# Fitting a nanobody to a putative sigma factor regulator

The site on this target, a putative regulator of sigma factor from Actinomycetes, poses a problem of mixed chemistry. Its mostly helical surface sets leucine, alanine and tryptophan beside aspartates and amides, so a binder has to cover nonpolar side chains without stranding their polar neighbours. All structures and binding effects here are computed estimates that only experiment could confirm.

Target sequence: MVSTEAVADPFVHPALFYRDDEDYLAGTLPFVLDGLRAAEPVAVAVPGANLRLLRTALGRDGERVRFLDMAEAGRNPGRIIPTVLRDFADRHPGGRVRIIGEPVWAGRTAAEYGPCVQHEALINLAFTGRAVTILCPYDTGGLDTDALADAWLTHPVVIEDGR

Starting nanobody: EVQLVESGGGLVQPGGSLRLSCAASGVTISNQIFGWFRQAPGKGREFVATHQTFGTIGRTNYADSVKGRFTISRDNAGNSVYLQMNSLRAEDTAVYYCLFHQFYGDPDEYGKRYWGQGTQVTVSS

Co-folded model of the target and the binder:
């Protein structure tokens, strides 16, 4: 569950630790549906398998969601903020925007991984003062414990096992 | 080479205080990401606190179990990061590790993770 808060900084950047498809959907489906119910713009930029999983689970509601395959849109992690996150948020300046962004997955090369950590850290600076919520899923079954430790360093909140 | 050396651990009674230090060498700590983790016997590593800065903007975060009791801070002149631990409890007993991500400096080192060797904290009557 994403925390409800009354905060000075409206930017929210939780990590979602998931073990399997059930955990993934338990954390991501409510996030998307709550956004749609609140008339908040929603984008989902995640790797292909998870993109298909979430799109299928959303059914018709997915017609109101912007989907991007992070394996394509995030091939260069240094471009994710300007071309995926800021592009979407800047198109919707009138209220809160919700984004699911999964730039870190088990298939990332060592050369790609360092820039991914830099990306996750820079989000916290790039969105200060913005009414944006970015939920970042991390696969606890596929990622090693050091990658999960890094997620704790770059995210103010961690949601474990869909909770 | 980047090295992190923790110190300041020890034996303390419940309700007491300790201040842990993480001295960094081979890197300047400005504009970097630091964290503290801990590991109790037979358990996995647990997140404790993190500090990230960029220019004058900084972010800190704490595990729920330590909020209000622990404070992370840094000293750029001494190239060190600290964890002030107050109101210590038996469940805080663990080896505490400093974790550093190089965010600036040598481009070949971006995103590399460095762990210290750990310092033991024991909270016992």

Numbering runs sequentially along each chain, with no antibody scheme. Every edit is to the binder and is made on the best design so far.

## Trial 1: H101K

H101, in CDR3, rests against target V117 and D150 and hydrogen-bonds to the aspartate. H101K seems to diminish predicted affinity sharply, and the variant has no reliable binding pose. Lysine might have paired with D150, but its charged amine may be hard to accommodate beside V117. Histidine stays.

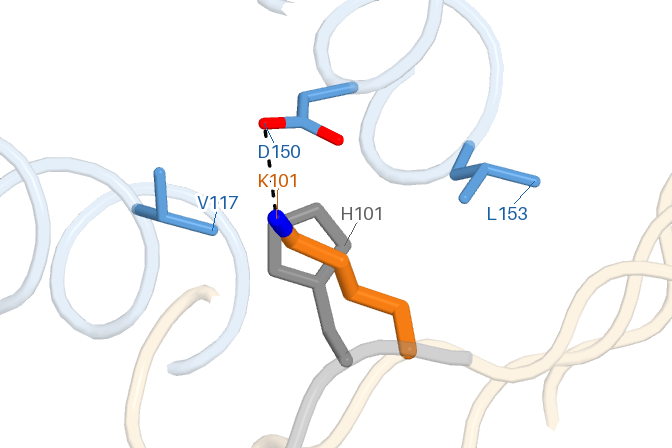
H101K, with the old side chain in gray, the new one in orange and target V117, D150 and L153 in blue. The close-ups each come from a single predicted structure, whose polar contacts are dashed; a bond that most other predictions lack is treated as absent in the text.

## Trial 2: G105L/Y110S

In CDR3, G105 makes no lasting contact, while Y110 grazes target G114 and Q118. The binder with G105L/Y110S is predicted to be a stronger hit, and both edits are carried forward. L105 stays clear of the target and S110 only brushes G114, while binder Q52 loses its hydrogen bond to target N124 and binder R59 its salt bridge to target D9. The contacts do not explain the gain.

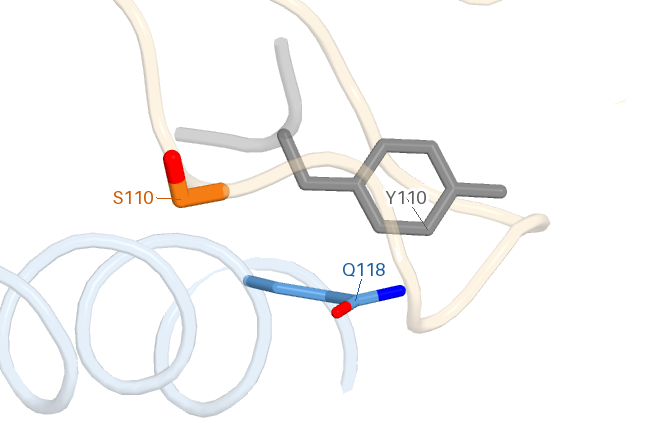
Y110S beside target Q118.

## Trial 3: G35Q

G35, in CDR1, lies just within reach of target L153. In the G35Q variant, the modelled interaction is greatly weakened, with no dependable pose. Glycine probably leaves room for the leucine that a glutamine would fill with polar bulk. The edit is dropped.

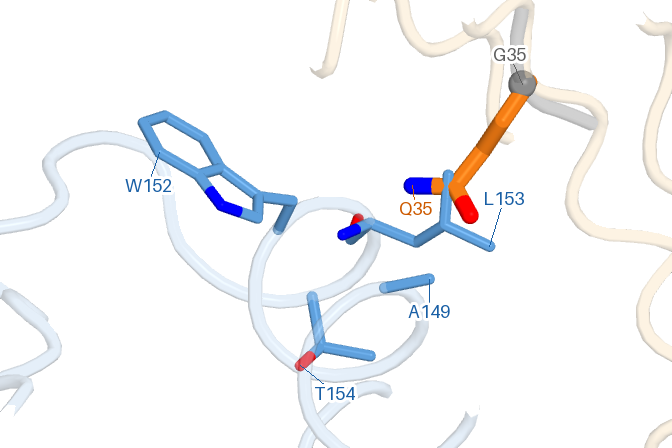
G35Q laid onto the earlier design's pose, near target A149, W152, L153 and T154.

## Trial 4: G35N/R113G

The same glycine by target L153 changes along with CDR3's R113, which forms salt bridges to target D146 and D150. Following G35N/R113G, the binder is expected to bind far less tightly, and it finds no convincing pose. Asparagine may crowd L153, and glycine cannot balance the aspartates' charge. Either could be enough, and neither is kept.

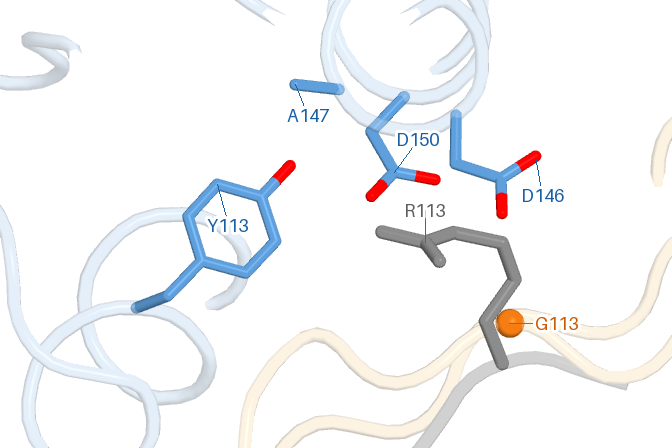
R113G laid onto the earlier design's pose, with target Y113, D146, A147 and D150.

## Trial 5: Q32N/E109A

Neither Q32 in CDR1 nor E109 in CDR3 holds a steady contact with the target. Q32N/E109A seems to enhance predicted affinity, and the pair is kept. The new residues make no steady contact either, though binder R113 now lies against target D150. Shedding a negative charge could help against an acidic target, but the edits are not tested separately.

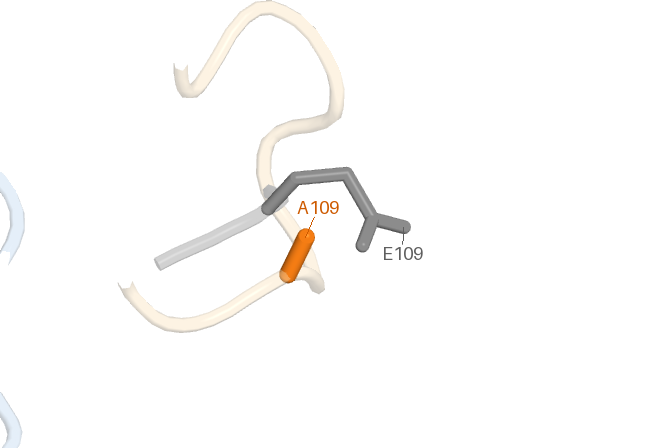
E109A, with no target residue close enough to be drawn.

## Trial 6: I33V/F103H

I33 in CDR1 leans on target L153, and F103 in CDR3 covers target Q118 and A121. The binder with I33V/F103H is a much weaker predicted hit than the best design so far, and its pose is uncertain. A polar imidazole may be a poor cover for A121, though valine's share of the loss is unknown. Both edits are discarded.

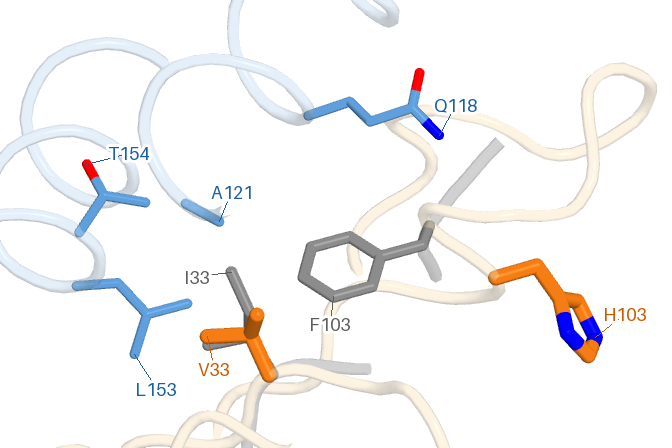
I33V/F103H with target Q118, A121, L153 and T154.

## Trial 7: H101M

H101 still touches target V117 and hydrogen-bonds to D150. In the H101M variant, the computed interaction is greatly weakened. Methionine reaches the same residues but gives up the hydrogen bond. Binder F103 gains target L122, while binder R113 fits less closely against D150 and framework W115 loses its hydrogen bond to target D146. In this pose, the added nonpolar contact apparently fails to repay the losses at the aspartates. Histidine is retained.

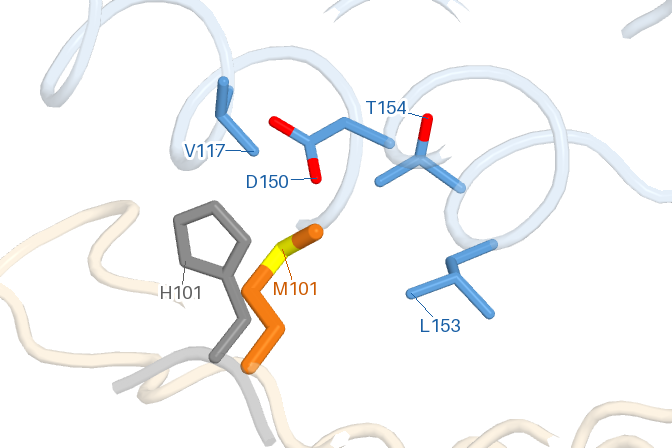
H101M among target V117, D150, L153 and T154.

## Trial 8: L99W/R113H

In CDR3, L99 meets target L153, and R113 pairs with target D146 and D150. Following L99W/R113H, the binder is predicted to bind far less tightly, with no trustworthy pose. Tryptophan may be too large for the space by L153, and histidine, shorter and mostly neutral, is an unlikely substitute for arginine. The effects cannot be separated, and the pair is dropped.

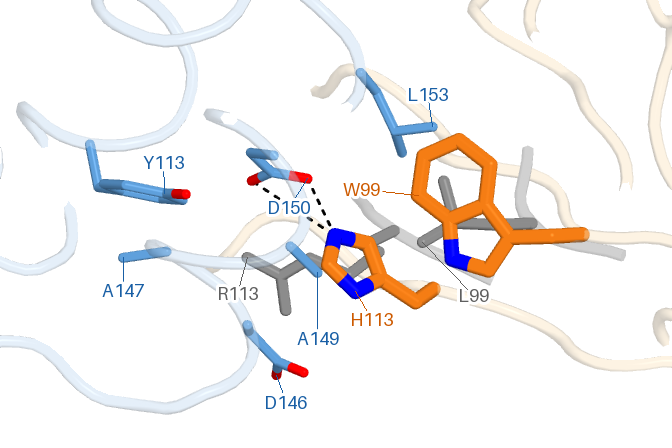
L99W/R113H with target D146, A149, D150 and L153 among the surrounding residues.

## Trial 9: G111P

G111, in CDR3, only skims target G114. G111P seems to enhance affinity in the model and is carried forward. The proline ring settles against target G114 and P115, and binder R59 gains a hydrogen bond to the backbone of target L153. Proline probably helps by adding a compact nonpolar surface and by restricting a flexible loop.

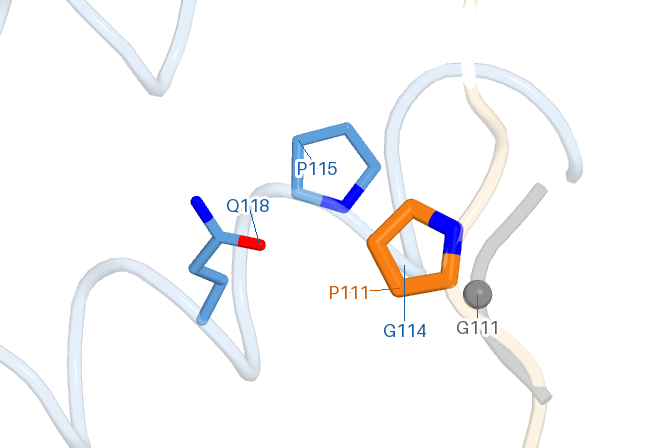
G111P beside target G114, P115 and Q118.

## Trial 10: F34M/R59Y

F34 in CDR1 has marginal contact with target L153, while R59 in CDR2 lies along target N124 and bonds to the L153 backbone. The binder with F34M/R59Y is predicted to be a far weaker hit. M34 remains marginal, and Y59 meets target P156 without making the backbone bond. Binder F54 picks up target A121, but binder Q52 lets go of it, and binder F37 leaves target W152. The damage may spread from either edit, and neither is kept.

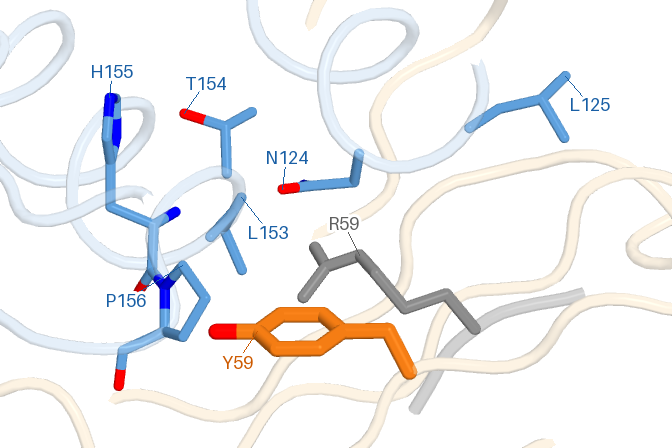
R59Y with target N124, L125 and L153 through P156.

## Trial 11: I33L/I57L

I33 touches target L153, and I57 in CDR2 touches target L125. In the I33L/I57L variant, the predicted interaction is essentially preserved. Each leucine keeps its predecessor's partner, suggesting that these nonpolar contacts are not fussy about branching. With no clear gain, the isoleucines stay.

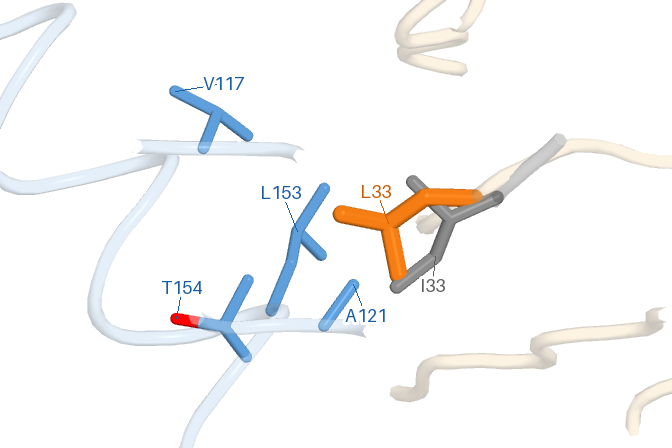
I33L near target V117, A121, L153 and T154.

## Trial 12: H101M

H101 again starts against target V117, hydrogen-bonded to D150, now in a binder carrying P111. Following H101M, this binder is expected to bind more tightly, and the edit is kept.

The pose shifts. M101 lies against target V117 and L153, and binder Q52 hydrogen-bonds to the backbone of target W152, L153 and H155. Binder F37 loses W152, and binder F47 and T50 lose L153. Only G111P separates this background from that of trial 7, so the proline plausibly opens up an arrangement in which methionine pays off.

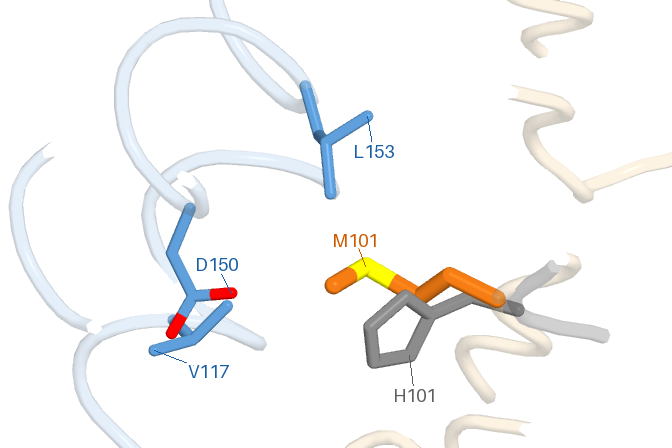
H101M with the old binder laid onto the new pose, beside target V117, D150 and L153.

## Trial 13: G55Y/F103I

G55 in CDR2 grazes target L125, and F103 sits against target A121 and L122. G55Y/F103I seems to diminish predicted affinity. Y55 merely brushes target L125 and T128, while I103 keeps the phenylalanine's partners. Binder I33 gains target T154 and binder N61 bonds to the target H155 backbone, but binder Q52 loses its bond to W152. That loss, or poorer coverage by isoleucine, may account for the result. The pair is dropped.

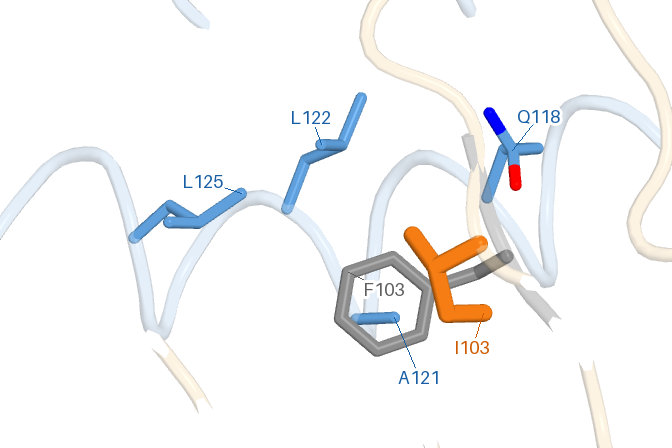
F103I with target Q118, A121, L122 and L125.

## Trial 14: I29S/I33A/I57V

I33 contacts target L153, whereas I29 in CDR1 and, in this pose, I57 have no steady partner. The binder with I29S/I33A/I57V is a stronger predicted hit, and all three edits are kept. A33 still reaches L153, and S29 and V57 remain free. Binder F37 regains target W152, M101 trades target V117 for D150, and F103 trades target L122 for T154. Binder D64 also escapes the like charge of target E160. Smaller side chains may let the surfaces settle together, though no single edit can be credited.

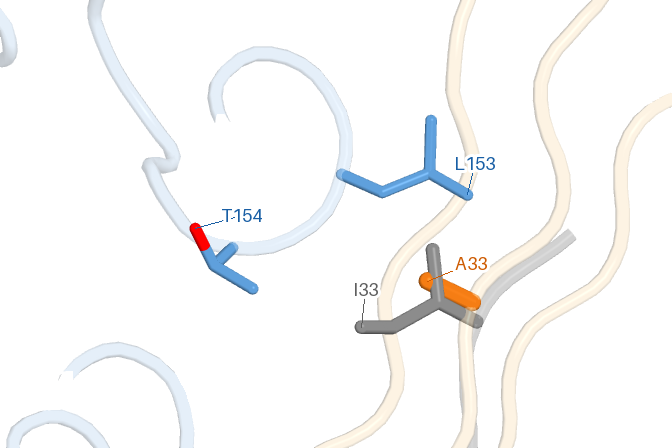
I33A beside target L153 and T154.

## Trial 15: G35R/Q52E

G35 sits at the edge of target L153, and Q52 in CDR2 bonds to the backbone of target W152 and H155. In the G35R/Q52E variant, the modelled interaction is severely weakened, leaving no credible pose. Arginine probably overfills the glycine's space, and a charged glutamate cannot donate hydrogen bonds to backbone carbonyls as glutamine can. Either may be responsible, and both are discarded.

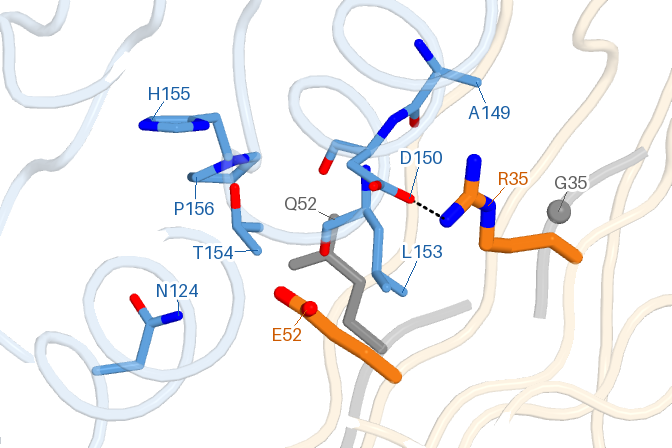
G35R/Q52E with target residues including D150, L153, H155 and P156.

## The resulting design

The best design overall is that of trial 14, carrying I29S/Q32N/I33A/I57V/H101M/G105L/E109A/Y110S/G111P. Its interface is modelled with confidence, and it is predicted to bind far better than the start.

Final nanobody: EVQLVESGGGLVQPGGSLRLSCAASGVTSSNNAFGWFRQAPGKGREFVATHQTFGTVGRTNYADSVKGRFTISRDNAGNSVYLQMNSLRAEDTAVYYCLFMQFYLDPDASPKRYWGQGTQVTVSS

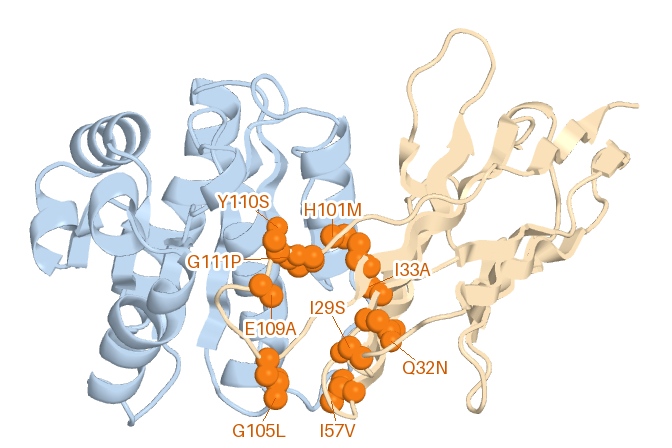
The whole final complex, with the target in pale blue, the binder in pale orange and side chains that differ from the start as orange spheres.

## What this target wants

The predictions favor a nonpolar surround for target L153 and its neighbours A149 and W152, supplied by binder A33, F37, F47, L99, M101 and W115. Binder F54 and F103 cover target A121, and the variants that replace F103 both fare worse, though each carries a second edit. Proline is favored at binder position 111, ending up against target V117 and Q118, and methionine at 101 is favored only with that proline present.

Around this core, the models favor positive charge facing the target's aspartates: binder R113 for D146 and D150, R45 for D146, and R59 for D9. Binder Q52 and N61 offer neutral amides to the target backbone at W152, H155 and P156. The support for R113, R59 and Q52 comes from their contacts and from combined edits, while R45 and N61 are untested.

The predictions argue against lysine at binder position 101 and against polar or charged bulk at 35, where every replacement tried for glycine leaves the pose unresolved. They favor keeping that position open, the core nonpolar and the nearby aspartates paired.